The most distinctive residue at this site is a tryptophan, carried on a strand of the target and followed by a loop that holds a phenylalanine. The target is a DUF1508 domain-containing protein from Ajellomycetaceae, and the binder is a nanobody. Nobody measured binding here: the structures and the effects of each change all came from a structure prediction model. Residues are numbered sequentially along each chain.

Target sequence: MAVLYVAIYRPTDNKGTYHWALFLEDGQDLTISQAWGSPFSFKYDERKADPRNSKHHEENIFVAEIDDTQGYHETVRAQEINNELLSWGCQQWVLEALESLNDSGIISDYAHAEAKEKLDLIFGEEADD

Starting nanobody: QVQLVESGGGLVQAGGSLRLSCAASGSLANVDTSGWYRQAPGKQRELVAAILSEGITKYADSVKGRFTLSRDNAKNTVYLQMNSLKPEDTAVYYCNVFDGESYWGQGTQVTVSS

Computed backbone of the complex, before any changes:
């Protein structure tokens, strides 16, 4: 049984919006999935790491327990990176990936709605010094 | 690690021009992006212009046609030519390089009086 979170990170030097990533805790197998880069130049990034070990890490927002971890990884790895829009970035990637996970039945409508509600409240917030 | 030093900011009347420079301590030829952001009082930091790894230049809609971004790889310097300046362009301008991590200059103030 794996647990899915959205990991929230402060930007470098507290300049800009928070960075978001998906974090799957599958026993000892810890996977971060994210759109990593800058406007117009994001790439899919996957790493074996614990977000809690980052000095920039602020919190993990619970999403769901995941039964179909293979389906989760396939969905997330296939998630589109949109380098056509200035306004698109890591937060939009997370919201879009959660919608895809819900559309595929990997997370329930309830889990998706609960997570989205929490994320919408902090979407686009900038860090303050 | 990349160190970035901005210069060229100042006070200018509306309709005027300024040229910002950002000198980098390392090569800019192979970074993912290099360019400029700005932050006005009470507003979010926003991208102004960026050069992507393939050499394509992107601009925020609010500056398109008025600002020109260029890069001199021999000098490891990025330039922002700012023409037809408006009071709305008043902000602190930050040089930025992304190469797996973001590197920022300390910022240079641009003030456009009406």
């Amino acid at each position: 049984m794996a647990v899915l979170y959205v990991a929230i990170y402060r930007p470098t030097d507290n300049k800009g919006t928070y960075h978001w990533a998906l974090f799957l805790e599958d026993g000892q197998d810890l996977t971060i999935s994210q759109a990593w880069g800058s406007p117009f130049s994001f790439k899919y990034d996957e790493r074996k790491a614990d977000p809690r070990n980052s000095k920039h890490h602020e919190e993990n927002i619970f999403v769901a327990e995941i039964d179909d971890t293979q389906g989760y990884h396939e969905t997330v790895r296939a998630q589109e990176i949109n380098n056509e829009l200035l306004s698109w970035g890591c937060q939009q990637w997370v919201l879009e990936a959660l919608e895809s996970l819900n559309d595929s039945g990997i997370i329930s409508d309830y889990a998706h709605a609960e997570a989205k509600e929490k994320l919408d409240l902090i979407f686009g917030e900038e860090a303050d010094d | 690690q990349v160190q970035l030093v901005e210069s060229g900011g100042g006070l200018v009347q509306a309709g005027g021009s300024l040229r910002l420079s950002c000198a980098a301590s390392g090569s800019l030829a192979n970074v993912d992006t290099s360019g400029w952001y700005r932050q006005a009082p009470g507003k979010q930091r926003e991208l102004v212009a960026a050069i992507l790894s393939e050499g394509i230049t992107k601009y925020a809609d609010s500056v398109k046609g008025r600002f020109t971004l260029s890069r001199d790889n021999a000098k490891n310097t990025v330039y922002l030519q700012m023409n037809s300046l408006k009071p709305e362009d008043t902000a602190v301008y930050y040089c930025n390089v992304f190469d797996g991590e973001s590197y920022w200059g300390q910022g240079t103030q641009v003030t456009v009086s009406s």

The tryptophan is the target's Trp36. In the starting model, Phe98 in the binder's CDR3 lay against Trp36, Gly37 and Ser38, while the backbone of Gly100 hydrogen-bonded to Trp36. The target's Phe40 was covered by the binder's Leu52 and Lys58, both in CDR2, and by framework Leu47, which also reached the target's Leu86. In CDR1, Thr33 hydrogen-bonded to the target's Ser38 and Asp32 formed a salt bridge with its Lys43. Framework residues Gln44 and Arg45 rested on the target's Glu126 and Lys15, the latter pair bringing two positive charges close together. This design was the first reference.

## Variant 1: Leu52, Phe98 and Gly100

This variant put serine in place of Leu52, histidine in place of Phe98 and isoleucine in place of Gly100. It was far less likely to bind, by the model, and the starting design remained the reference. The model could no longer place the binder with confidence, so the new side chains have no contacts worth reading. Serine is small and polar, probably a poor replacement for leucine against Phe40, but three substitutions came together and none can be blamed alone.

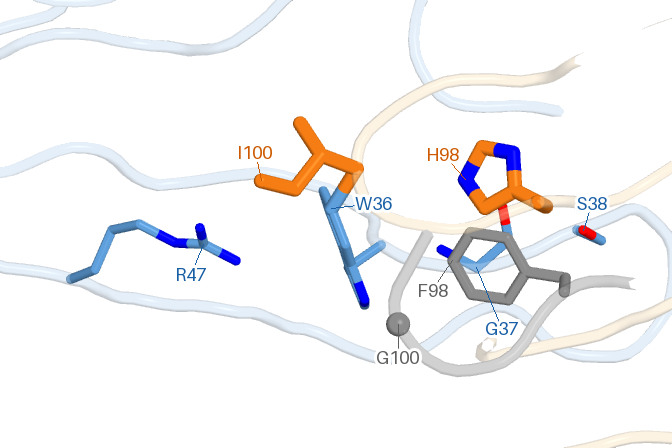
Close-up of histidine in place of Phe98 and isoleucine in place of Gly100, with old side chains in gray, new ones in orange and the target's Trp36, Gly37, Ser38 and Arg47 in blue. Each close-up shows one of several predicted models, with close polar atoms joined by dashes; only those that persist from model to model count as bonds in the text.

## Variant 2: Glu54 and Gly100

Here aspartate took the place of Glu54 in CDR2, and arginine the place of Gly100 in CDR3. The pair came out ahead in the prediction, and both substitutions were carried into the new reference. Residue 54 had no steady contact with the target before or after. At position 100 the backbone hydrogen bond to Trp36 persisted, so the listed contacts do not explain the gain, nor show which substitution produced it.

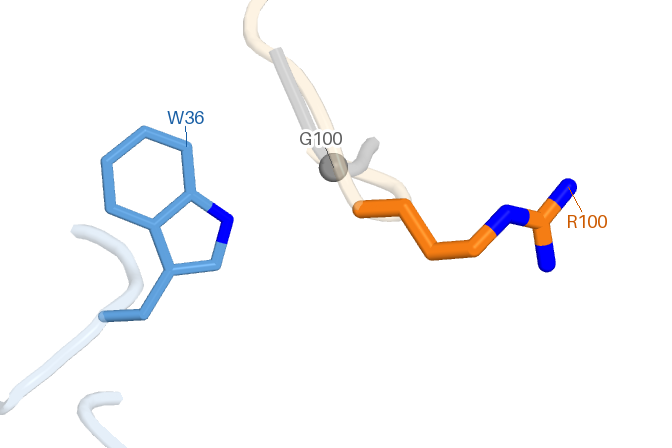
Close-up of arginine in place of Gly100, with the target's Trp36.

## Variant 3: Asp32

The single substitution was glutamate in place of Asp32, in CDR1. Predicted binding improved, and Glu32 joined the reference. Surprisingly, the modelled salt bridge with the target's Lys43 gave way to light contact with Lys43 and Ser41. Glutamate keeps the negative charge on a longer side chain, which plausibly still suits a site beside a lysine, but the contacts alone would not have forecast an improvement.

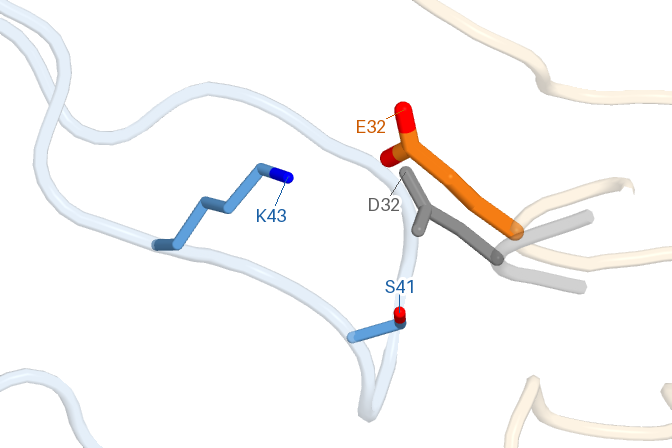
Close-up of glutamate in place of Asp32, with the target's Ser41 and Lys43.

## Variant 4: Ser34

Alanine in place of Ser34, also in CDR1, left predicted binding essentially unchanged, so the reference kept its serine. Neither side chain had a steady contact with the target, which probably explains why losing a hydroxyl mattered so little.

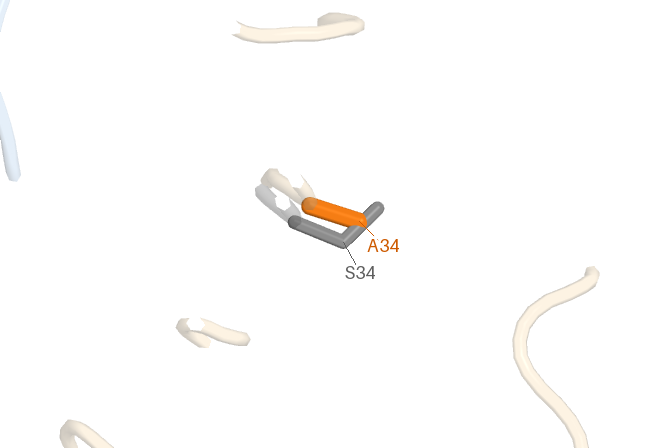
Close-up of alanine in place of Ser34, with no target residue close enough to be drawn.

## Variant 5: Glu32, Lys58 and Arg100

This variant combined proline in place of Glu32, arginine in place of Lys58 and tyrosine in place of Arg100. It fell far behind in the prediction, and the reference stood. Arg58 still covered Phe40, and the backbone of Tyr100 still hydrogen-bonded to Trp36. Pro32 grazed Ser41 but lost touch with Lys43, perhaps because it has no charge to offer a lysine. That is one candidate among three substitutions, not a verdict.

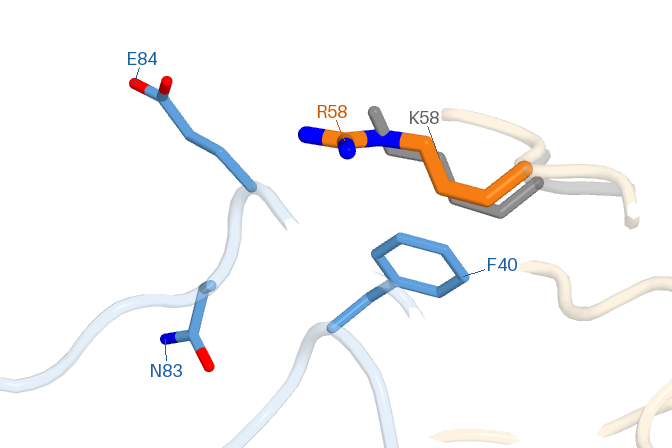
Close-up of arginine in place of Lys58, with the target's Phe40, Asn83 and Glu84.

## Variant 6: Leu52

Glutamine in place of Leu52 was the only substitution. By the model, this variant was far less likely to bind, and Leu52 was retained. The leucine had been resting on Phe40; with glutamine there, no reliable placement emerged. The likely reason is polarity: glutamine's amide is a poor match for the greasy ring that leucine covered.

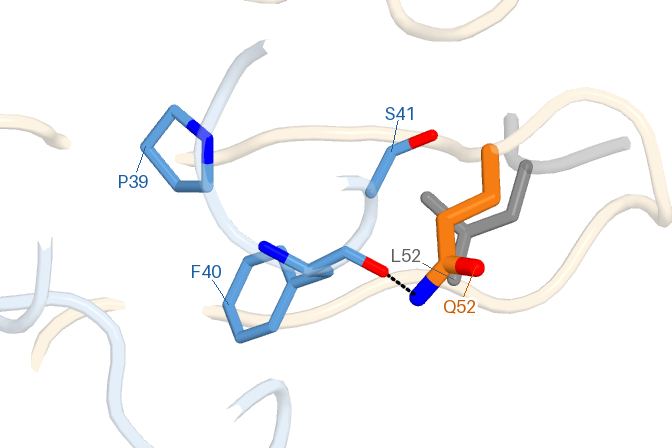
Close-up of glutamine in place of Leu52, with the target's Pro39, Phe40 and Ser41.

## Variant 7: Glu32, Leu52 and Arg100

Arginine replaced Glu32, methionine replaced Leu52 and tyrosine replaced Arg100. Predicted binding was greatly reduced, leaving the reference as it was. The binder's position became uncertain, taking with it the contacts to Lys43, Phe40 and Trp36. Putting a positive charge at position 32, near the target's Lys43, may have been unfavorable. Methionine is hydrophobic like leucine, but its own effect cannot be separated out here.

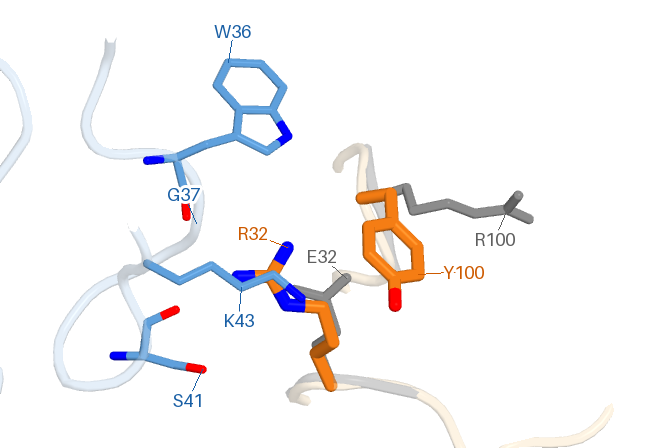
Close-up of tyrosine in place of Arg100 and arginine in place of Glu32, laid onto the earlier design's pose, with the target's Trp36, Gly37, Ser41 and Lys43.

## Variant 8: Thr33 and Phe98

Valine went in place of Thr33 and tryptophan in place of Phe98. The result came out far behind in the prediction, so neither was kept. Trp98 still lay against Trp36, Gly37 and Ser38, and Glu32 even gained a salt bridge with Lys43. However, Val33 made only slight contact with Ser38, Pro39 and Ser41, and the backbone hydrogen bond from Arg100 to Trp36 disappeared. Valine's side chain cannot hydrogen-bond as threonine's can, which may account for part of the loss.

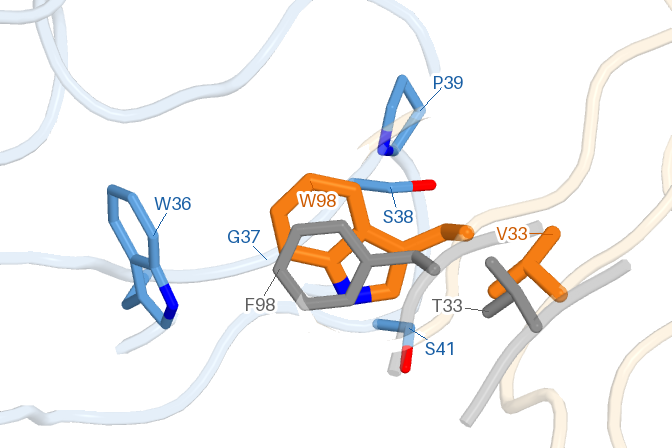
Close-up of tryptophan in place of Phe98 and valine in place of Thr33, with the target's Trp36, Gly37, Ser38, Pro39 and Ser41.

## Variant 9: Arg100 and Glu101

In CDR3, tyrosine took over from Arg100 and phenylalanine from Glu101. This variant was much less likely to bind, by the model, and the reference did not change. Before, Arg100 had its backbone hydrogen bond to Trp36 and Glu101 touched the same residue lightly; afterwards, neither position had a dependable contact. Swapping two charged side chains for bulky aromatic ones may have disturbed the loop, though the two effects remain tangled.

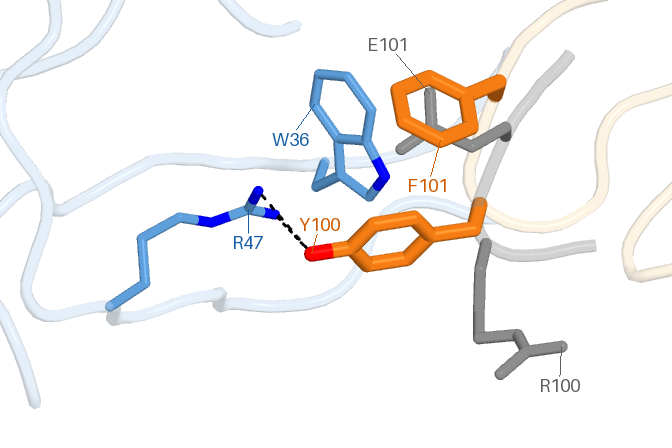
Close-up of tyrosine in place of Arg100 and phenylalanine in place of Glu101, with the target's Trp36 and Arg47.

## Variant 10: Arg100

Proline stood alone in place of Arg100. Predicted binding dropped sharply, and Arg100 stayed. The hydrogen bond to Trp36 came from the binder's backbone at this position, and the model gave no trustworthy sign of it with proline. Proline's ring restricts the backbone, so it probably fits badly where the backbone itself does the work.

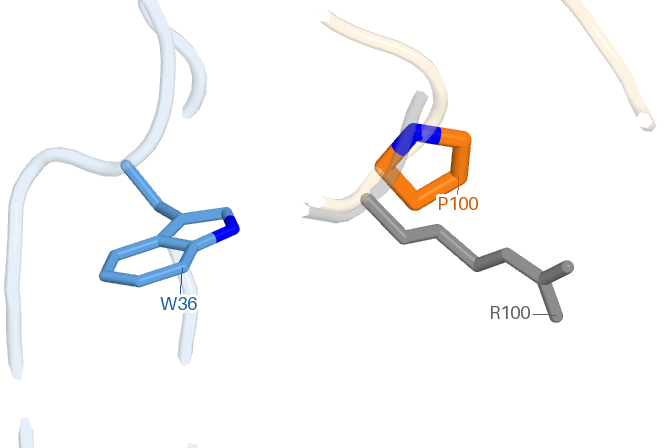
Close-up of proline in place of Arg100, with the target's Trp36.

## Variant 11: Thr33, Arg100 and Glu101

The substitutions were isoleucine in place of Thr33, tryptophan in place of Arg100 and tyrosine in place of Glu101. Together they put the variant far behind in the prediction, and all three were dropped. The modelled binding pose became unreliable, so the earlier contacts with Ser38 and Trp36 could not be confirmed. Isoleucine lacks threonine's hydroxyl, a possible contributor, but the bulky changes in CDR3 are equally open to suspicion.

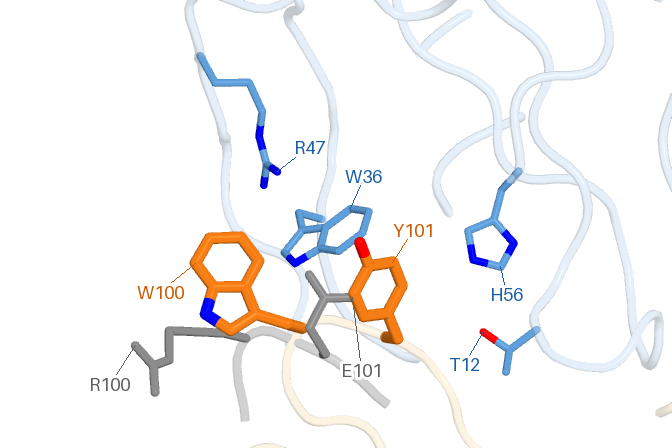
Close-up of tryptophan in place of Arg100 and tyrosine in place of Glu101, with the target's Thr12, Trp36, Arg47 and His56.

## Variant 12: Arg100

Leucine in place of Arg100 was tested by itself. The model rated it far less likely to bind, and the arginine was kept. Yet the backbone hydrogen bond to Trp36 was still there. Leucine gives up arginine's charge and polarity, which may matter, but the listed contacts do not show how.

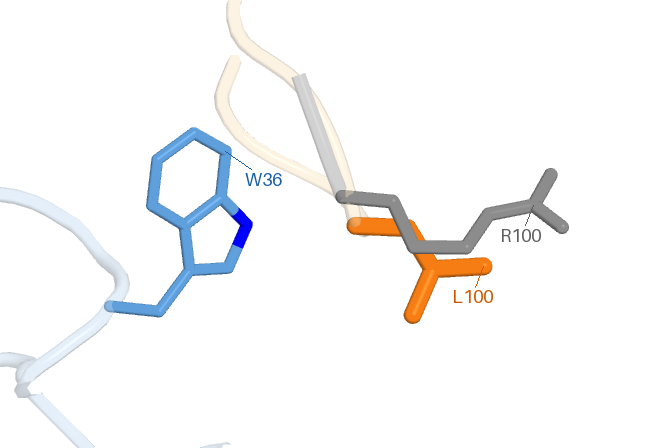
Close-up of leucine in place of Arg100, with the target's Trp36.

## Variant 13: Glu32, Thr33 and Phe98

Aspartate replaced Glu32, serine replaced Thr33 and aspartate replaced Phe98. Predicted binding was strongly reduced, with no change to the reference. Confidence in the pose was lost, and with it the contacts to Lys43, Ser38 and Trp36. Serine retains a hydroxyl and Asp32 a negative charge, so the most suspect change is a charged aspartate where an aromatic ring had covered Trp36. That remains an inference from a triple change.

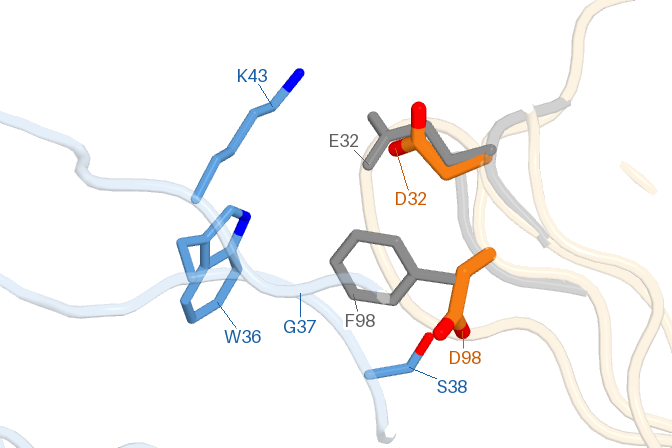
Close-up of aspartate in place of Phe98 and aspartate in place of Glu32, laid onto the earlier design's pose, with the target's Trp36, Gly37, Ser38 and Lys43.

## Variant 14: Glu32 and Arg100

Threonine took the place of Glu32 and lysine that of Arg100. The pair fell far behind in the prediction, and the reference held. Lys100 preserved the backbone hydrogen bond to Trp36, and the side chain of Arg45 gained one to the backbone of the target's Lys15. Thr32 touched Ser41 but no longer Lys43, perhaps for want of a negative charge. Whether that or the lysine did the damage is unresolved.

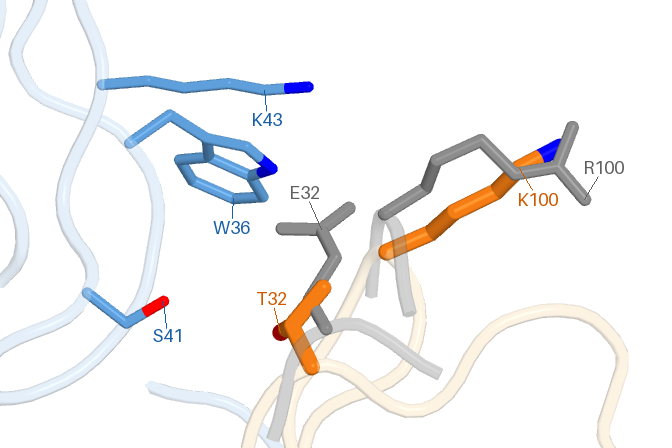
Close-up of lysine in place of Arg100 and threonine in place of Glu32, with the target's Trp36, Ser41 and Lys43.

## Variant 15: Leu52

Asparagine was placed where Leu52 had been, with nothing else altered. This variant was far less likely to bind, by the model, so the leucine remained. Its contact with Phe40 gave way to an uncertain pose. Asparagine is polar and shorter than leucine, probably a poor partner for an aromatic ring.

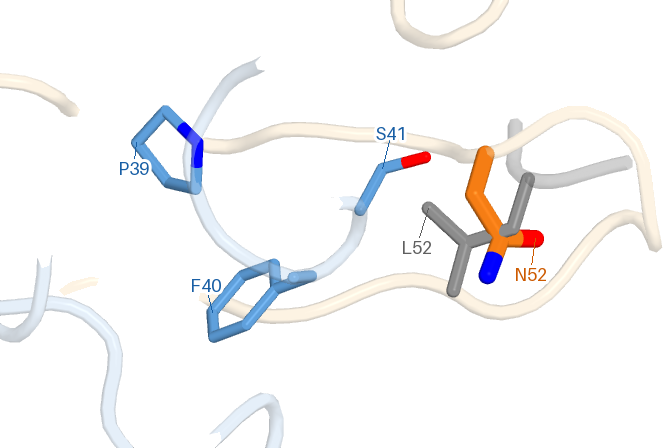
Close-up of asparagine in place of Leu52, with the target's Pro39, Phe40 and Ser41.

## Variant 16: Ser34, Thr57 and Ser102

Alanine replaced Ser34 in CDR1, isoleucine replaced Thr57 in CDR2 and proline replaced Ser102 in CDR3. The trio came out ahead in the prediction, and all three entered the reference. Positions 34 and 57 had no steady target contact before or after, while Pro102 newly rested on the target's Thr12. That added contact may have helped. Alanine at 34 had made no difference alone, but Ile57 and Pro102 were never separated.

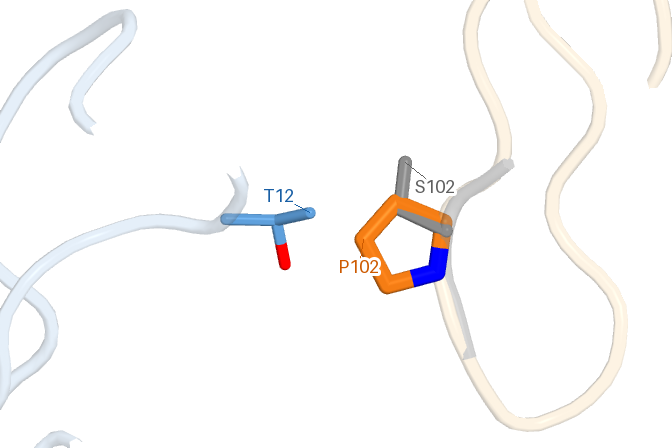
Close-up of proline in place of Ser102, with the target's Thr12.

## What this target wants from a binder

The last reference was the best design overall, predicted to be far better than the start, with moderate confidence in its modelled interface.

Final nanobody: QVQLVESGGGLVQAGGSLRLSCAASGSLANVETAGWYRQAPGKQRELVAAILSDGIIKYADSVKGRFTLSRDNAKNTVYLQMNSLKPEDTAVYYCNVFDREPYWGQGTQVTVSS

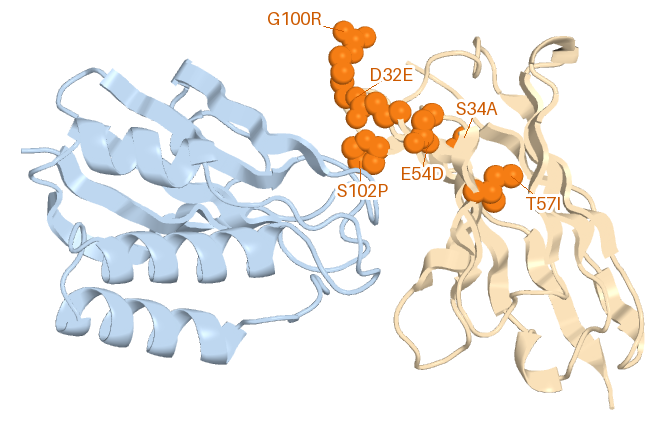
The whole final complex, with the target in pale blue, the binder in pale orange and the side chains that differ from the start as orange spheres.

The predictions favor a hydrophobic side chain at binder position 52, over the target's Phe40. Leucine served throughout; glutamine and asparagine each failed alone in the model, so polar groups are best avoided there. Methionine was never tested by itself.

At position 100, keep the backbone hydrogen bond to Trp36, but do not rely on it alone. Arginine was the favored side chain; proline and leucine each did far worse alone, and leucine did so with that bond intact. Tyrosine, tryptophan and lysine appeared only in losing combinations.

Phe98 against Trp36 and Thr33 beside Ser38 are sensible to keep, though every change at either came with others. At position 32, near Lys43, glutamate was predicted to improve on aspartate; proline, arginine and threonine all sat in losing combinations, so an acidic residue is the safer choice. Pro102, over Thr12, is promising but unproven by itself. Lys58 and the framework contacts from Gln44, Arg45 and Leu47 persisted into the final design; the framework three were never varied, so their importance is still an open question.